User: The target is a leucine rich repeat (LRR) protein from Flavobacteriaceae.

Target sequence: MKPLFLLLSFFLSIMSYSQTVEIPDKNFEKALIDLKIDSDQTVNGKILKSDVLKVVFLDISGKKIKNLKGIEAFTSLIFLDCSNNPLTYLDISQNIGLTAFSVISIM

Starting minibinder: MMILELYFKRNSGKWYKAVVEMDEDDEEFAKKVRKKLKNAAKNGTLDEFLEELKKENEEDPDKFKLTYEEL

Predicted structure:
């Protein structure tokens, strides 16, 4: 019983490592595709975790993005420019490597 | 009018907010400032970024208003 449970847990862990990040804002996902970050190149609400982990500098300014959910998985970010977007909420509390960002540019 | 909010972590480890307010919609200058911020983050020169911005404001105080504060 324990060996079977450990094996099942191991398989679930492996499936987690190939897992995706939810990107519910289609404009955010489209921006990631345009920047060649999203390797599957489709707007499907998801991006590979391995694709986001590579990103150190991200400029998604002026992309009509309302919601940056999914940004919390970009754990390698040092810099983020999300200015000129109609953001209503931004949570970068998990982006602990971040040293600079720009969020608002009002005209 | 254009308002640019910049957030950056100085070498002390403390976060600062700088607000750049322009009377004109100078998109080229705004992009230049955001690019300088990116480069300063890349190079670890965020203290120098703030000092340069202050100097630019002193040299041309009518181009933009600058306020900054430790968070």
């Amino acid at each position: 019983m324990k060996p079977l449970f450990l094996l099942l847990s191991f398989f679930l862990s492996i499936m987690s490592y190939s897992q995706t990040v939810e990107i519910p804002d289609k404009n955010f996902e489209k921006a990631l595709i345009d920047l060649k970050i999203d390797s599957d190149q489709t707007v499907n609400g998801k991006i590979l975790k391995s694709d986001v982990l590579k990103v150190v500098f991200l400029d998604i300014s002026g992309k009509k993005i309302k919601n940056l959910k999914g940004i919390e998985a970009f754990t390698s970010l040092i810099f983020l420019d999300c200015s000129n977007n109609p953001l209503t909420y931004l949570d970068i509390s998990q982006n602990i490597g971040l040293t600079a960002f720009s969020v608002i540019s009002i005209m | 009018m254009m308002i640019l909010e910049l957030y950056f972590k100085r070498n002390s480890g403390k976060w600062y907010k700088a607000v750049v307010e322009m009377d004109e919609d100078d998109e080229e200058f705004a992009k230049k400032v955001r690019k300088k911020l990116k480069n300063a983050a890349k190079n670890g020169t965020l203290d120098e970024f703030l000092e340069e911005l202050k100097k630019e404001n002193e040299e041309d105080p009518d181009k933009f208003k600058l306020t900054y504060e430790e968070l």

Model: All structures and outcomes here are computational predictions, judged at the binding interface rather than measured.

User: If I introduce Y7I and R34Y into the starting binder, does binding go down?

Model: Yes, predicted binding drops sharply. In the starting design, Y7 on the first strand makes a backbone hydrogen bond with the target's F101 and rests against it. R34, on the first helix, forms a salt bridge with target D81 and a hydrogen bond with S83. Tyrosine cannot supply that charge, and isoleucine offers less surface than a ring. Either may matter, but the variant has no reliable pose to inspect.

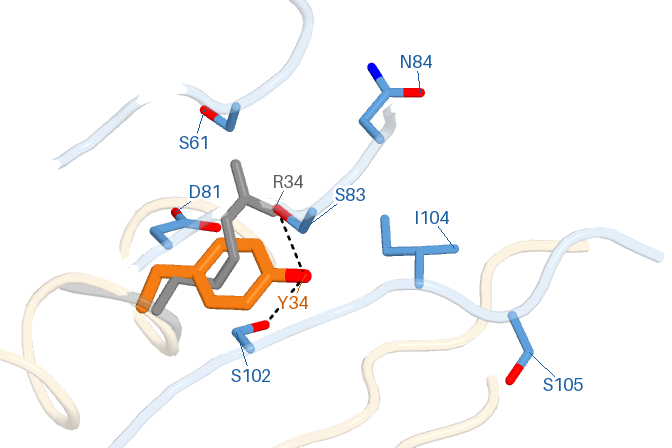
R34Y near target D81, S83 and S102, with the old side chain gray, the new one orange and target residues blue. In every panel, a dashed line is a polar contact in that particular model; the description keeps to bonds found in a majority of the models.

User: My colleague thinks R34I, K38Y and K42H together bind more poorly than the starting design. Is that true?

Model: Yes, the prediction sides with your colleague. Along the first helix, Y38 still lies against the target's F57 and F79, and H42 against F57, as the lysines do. I34 touches target D81, S102 and I104 but gives up the salt bridge and hydrogen bond. Putting a hydrocarbon beside an aspartate is a plausible cost.

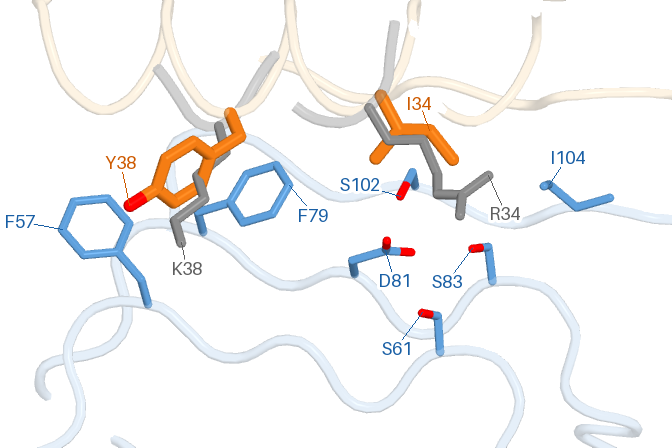
R34I and K38Y with target F57, F79, D81, S102 and I104.

User: Are L6F and A41T likely to reinforce the interaction?

Model: Yes, the model favors them, and this candidate becomes the best design so far. On the first strand, L6 only grazes the target's F101 and S102, whereas F6 settles against S102. On the helix, A41 reaches just F79, while T41 meets target F57, I78, F79 and A100. Both larger side chains seem to fill spare room, although binder L46 loses its packing against T99. Both changes carry forward.

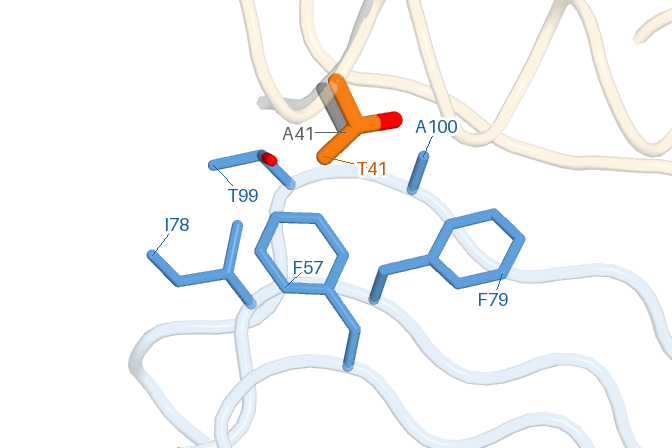
A41T among target F57, I78, F79 and A100.

User: Claim: adding E5L and D25N improves on the best design so far. Agree or disagree?

Model: Disagree; predicted binding is weaker. L5 keeps the glutamate's backbone hydrogen bonds to target V103 and I104, and its side chain now touches both instead of I104 alone. In a binder loop, however, D25 rests against the target's M107 and N25 does not. That loss may outweigh the added hydrophobic contact.

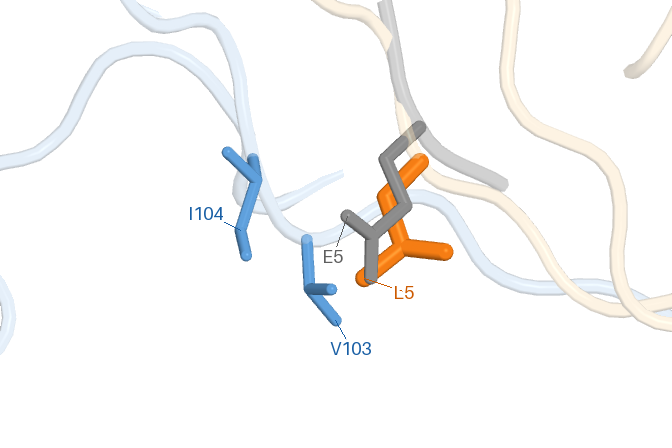
E5L beside target V103 and I104.

User: Is the binder worse with L4I and R34Y?

Model: Yes, it is predicted to bind worse. Position 4 makes only glancing contact either way. Y34 leans on the target's D81 and hydrogen bonds to S102, but the salt bridge is gone, which may be the cost. Binder E5 also trades its backbone bond with target V103 for one with S102.

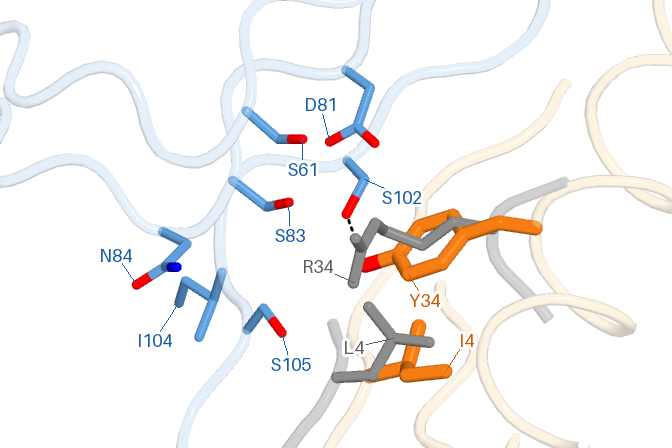
R34Y and L4I with target D81, S102, I104 and S105.

User: Should the combination of L4A, E5A and R34E be avoided?

Model: Yes, computed binding falls steeply, and no dependable pose emerges. E34 would put a negative charge where arginine pairs with the target's D81, so repulsion is a reasonable suspicion. The alanines also trim the first strand, including the side chain that covers target I104.

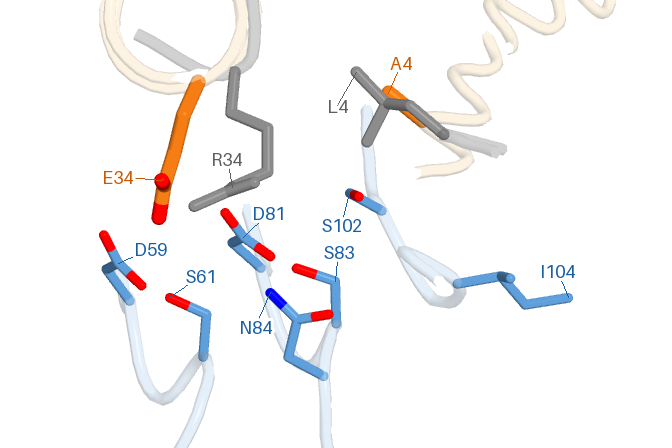
R34E and L4A, laid onto the earlier design's pose, near target D59, D81 and I104.

User: If I introduce I3H, F6R and K38M, does binding go down?

Model: Yes, by a wide margin in the prediction. Beforehand, I3 makes a backbone bond with the target's I106, F6 rests on S102, and K38 lies across F57 and F79. Two hydrophobic strand residues become polar or charged, which could unsettle the strand, but the model cannot place this variant with confidence.

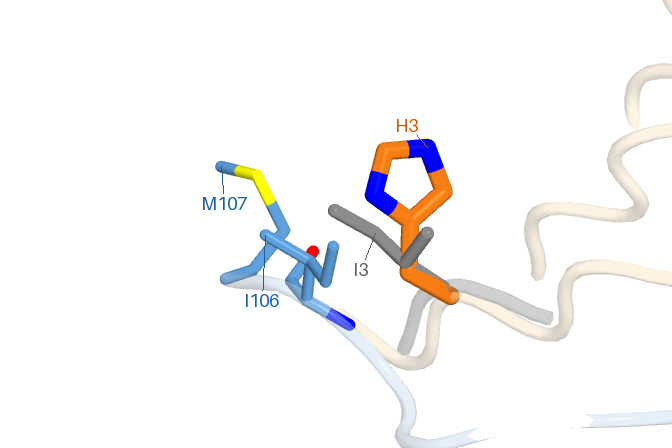
I3H beside target I106 and M107.

User: My colleague expects E5L, M22A and L46H to bind more poorly than the best design so far. Is that so?

Model: No, predicted binding is stronger, and all three changes carry forward. L5 again adds side-chain contact with the target's V103 while keeping I104, a natural match for leucine. On the second helix, H46 sits against target T99, which L46 only brushes. Position 22 has no lasting target contact either way, and binder R34 gains a hydrogen bond to S105. The credit cannot be divided, but the earlier setback with E5L now casts suspicion on its companion, D25N.

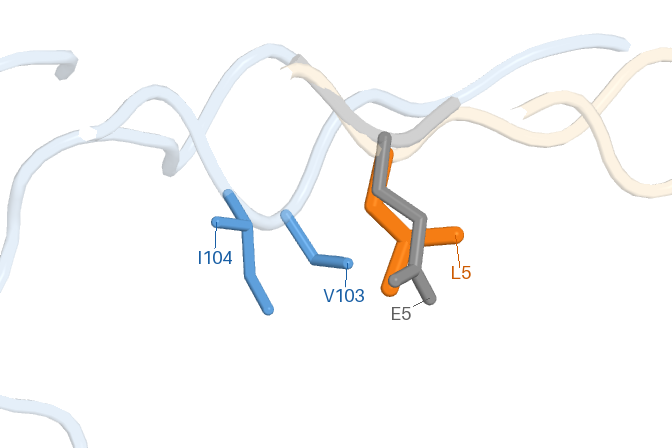
E5L next to target V103 and I104.

User: Are M1T, E27Y and R34Q likely to strengthen the interaction?

Model: No, they are expected to weaken it. Position 1 stays marginal, and Y27 touches the target's M107 as E27 does. Q34 hydrogen bonds to target S83 and S102 but lacks arginine's salt bridge to D81 and its hold on S105. Neutral hydrogen bonds appear to be an incomplete substitute.

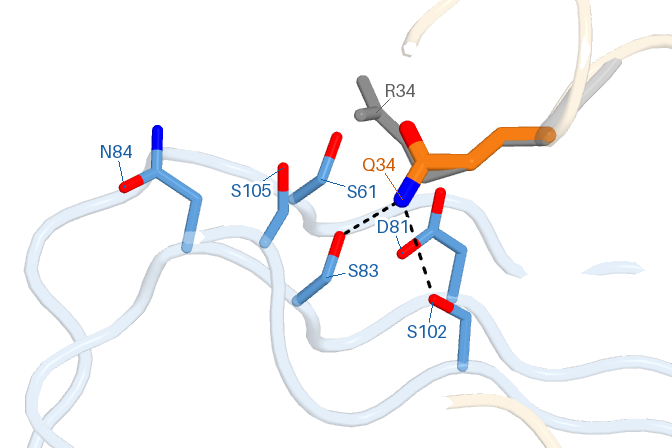
R34Q near target D81, S83, S102 and S105.

User: Claim: F6I with H46G makes a better binder. Agree or disagree?

Model: Disagree; it is modelled as far worse. I6 only skims the target's F101 and S102, where the phenylalanine ring sits firmly on S102. G46 has no side chain to meet T99, and glycine can also loosen a helix. Both positions seem to benefit from bulk.

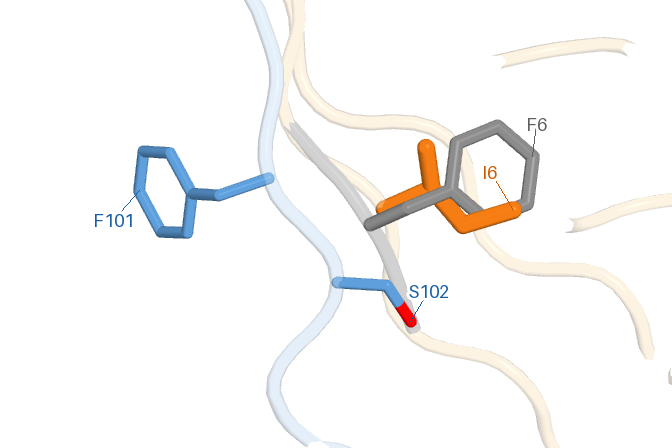
F6I beside target F101 and S102.

User: Is the binder worse after Y16L, D25N and K35Q?

Model: No, predicted binding is about the same, so the best design so far stays. Positions 16 and 35 have no stable contact with the target before or after. Here N25 keeps the aspartate's contact with target M107, so the interface is little altered.

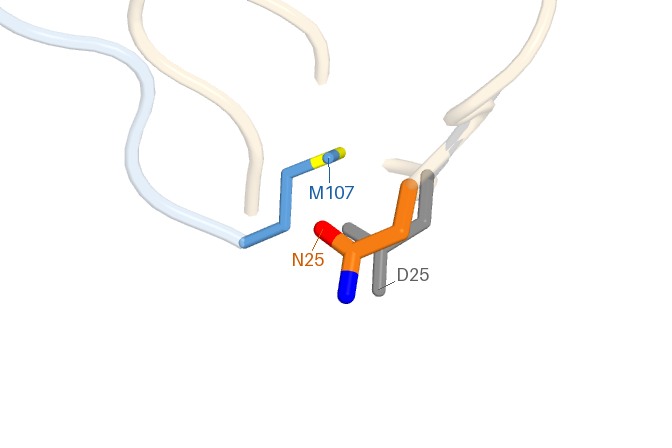
D25N beside target M107.

User: Should K35Q with K65R be avoided?

Model: Not necessarily; the pair is neutral in the prediction and is not carried forward. Neither position 35 on the first helix nor 65 on the third strand engages the target, with either side chain, which probably explains the tolerance.

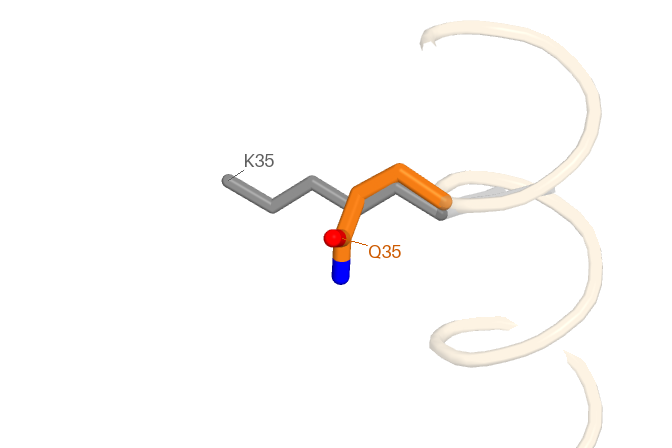
K35Q, with no target residue close enough to be drawn.

User: If I introduce S12N and D25N, does binding go down?

Model: Yes, computed binding drops. Loop position 12 has no consistent target contact as serine or asparagine. N25 lets go of the target's M107 in this candidate, the likelier source of the decline.

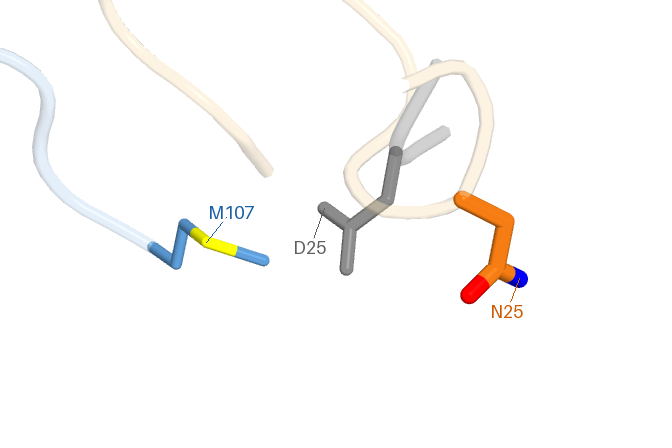
D25N and the target's M107.

User: My colleague thinks D25N with K35Q binds more poorly than the best design so far. Is that right?

Model: Yes, according to the model. Q35 stays clear of the target, while N25 and binder E27 both lose target M107, and R34 loses its hydrogen bond to S105. D25N thus accompanies a decline whenever its M107 contact disappears, but not when that contact survives. The contacts do not explain why it survives with Y16L present.

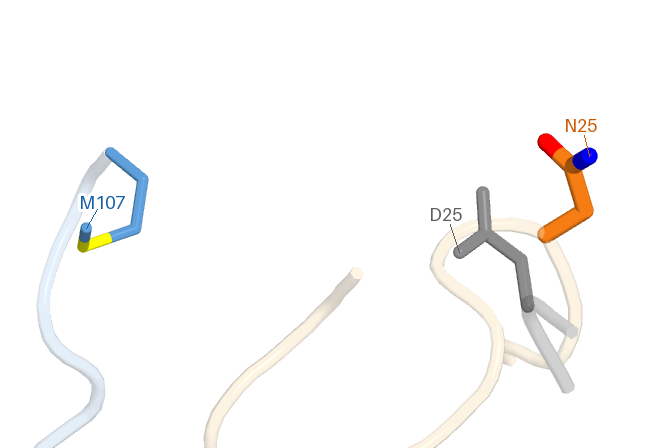
D25N shown with target M107.

User: Are F8M, R34S and K42W likely to reinforce binding?

Model: No, they are predicted to undermine it severely. F8 rests on the target's A100, which M8 hardly reaches. The short S34 hydrogen bonds to D81 but provides neither the salt bridge nor the S105 contacts. W42 keeps the lysine's contact with F57. Binder L4, L5 and T41 also lose packing on target S105, V103 and A100 respectively, suggesting a broadly looser fit.

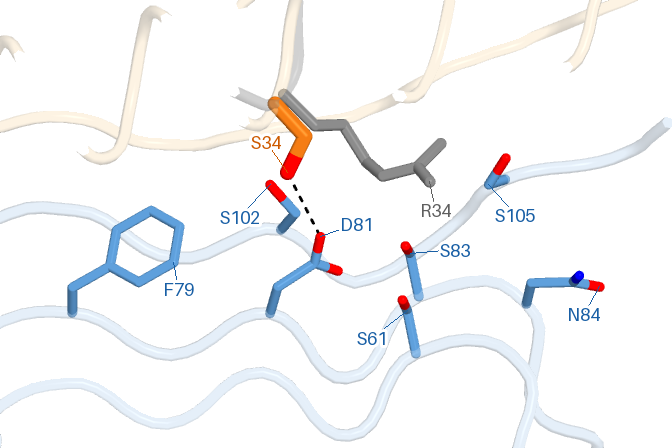
R34S near target D81, S83 and S105.

User: Claim: W15L with R34K beats the best design so far. Agree or disagree?

Model: Disagree; expected binding is lower. From the second strand, W15 spans the target's L98, T99, A100 and F101, and the smaller leucine holds none of them. K34 preserves the D81 salt bridge and bonds to S83 instead of S105, while binder L5 slips off V103. Keeping the charge is not enough here, perhaps because the broad tryptophan ring is missing.

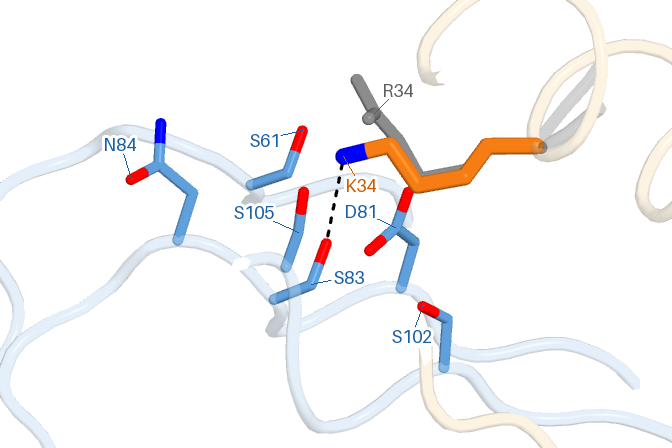
R34K near target D81, S83 and S105.

User: Is the binder worse with M2I, L5I and K9R?

Model: Yes, it is computed to bind worse. I2 retains contact with the target's M107, and R9 retains the backbone bond and packing at T99. I5 keeps its backbone bonds, but its side chain covers only I104, possibly because isoleucine's branching suits V103 less well than leucine's. Binder L4 also loses its packing on target S105, and R34 its hydrogen bond there.

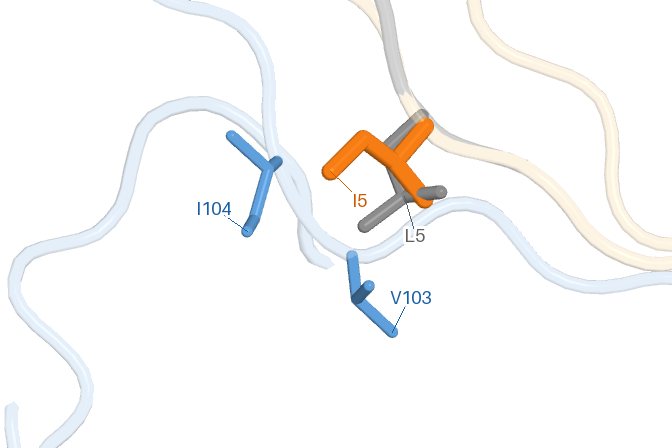
L5I beside target V103 and I104.

User: Should M2F, Y7W and K38V together be avoided?

Model: Yes, predicted binding declines. W7 keeps the tyrosine's contacts with target F101 and adds V103, V38 still meets F57 and F79, and binder L5 gains a backbone bond to S102. However, F2 and D25 lose the target's M107, and L4 loses S105. Gains in the middle of the strand apparently fail to offset losses at its end.

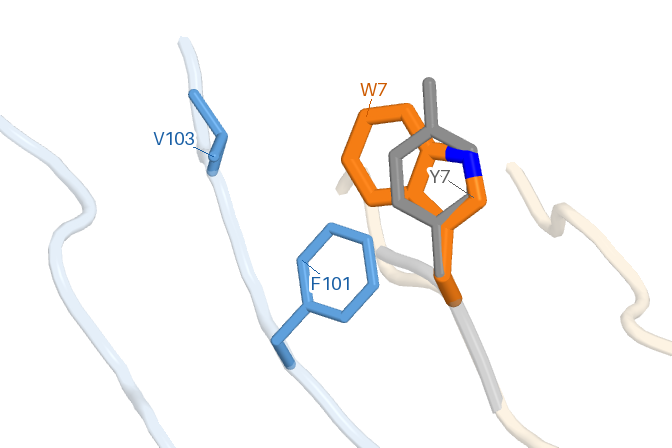
Y7W with target F101 and V103.

User: If I introduce D26K and L37K, does binding go down?

Model: Yes, predicted binding falls dramatically, with no trustworthy pose. Loop residue D26 scarcely meets the target's M107, whereas L37 on the first helix nestles against F79 and A100. Forcing a charge into that hydrophobic patch is the more plausible problem, though the changes are not tested separately.

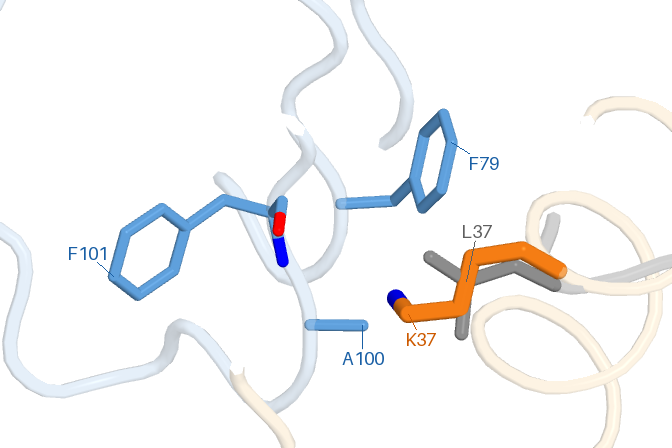
L37K, laid onto the earlier design's pose, near target F79, A100 and F101.

User: Which design is best overall, and what does this target want?

Model: The best carries E5L, L6F, M22A, A41T and L46H. It is predicted to bind far better than the starting design, with a confidently modelled interface.

Final sequence: MMILLFYFKRNSGKWYKAVVEADEDDEEFAKKVRKKLKNATKNGTHDEFLEELKKENEEDPDKFKLTYEEL

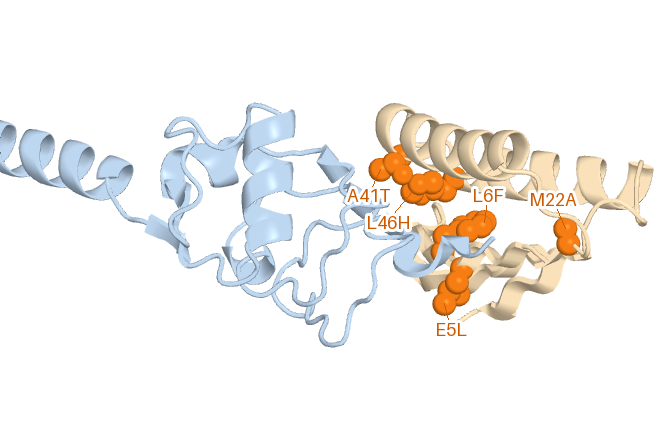
The final complex, with the target pale blue, the binder pale orange and side chains that differ from the start as orange spheres.

The predictions favor a binder strand that pairs along the target from T99 to I106, through backbone bonds at binder positions 3, 5, 7 and 9. They favor leucine at 5 for target V103 and I104, and aromatic rings at 6, 7 and 8 for S102, F101 and A100. W15 covers target L98 to F101, and H46 meets T99.

On the first helix, they favor arginine at 34 for target D81 and S105, with L37, T41 and the long side chains of K38 and K42 covering the hydrophobic patch around F57 and F79. Binder M2, D25 and E27 hold the target's M107, while positions 16, 35 and 65 appear tolerant.

Since every candidate combines changes, these single-position lessons are inferences. The predictions argue against replacing R34, adding charge at 6 or 37, shrinking the side chains at 6, 8, 15 or 46, and loosening the contacts with the target's M107.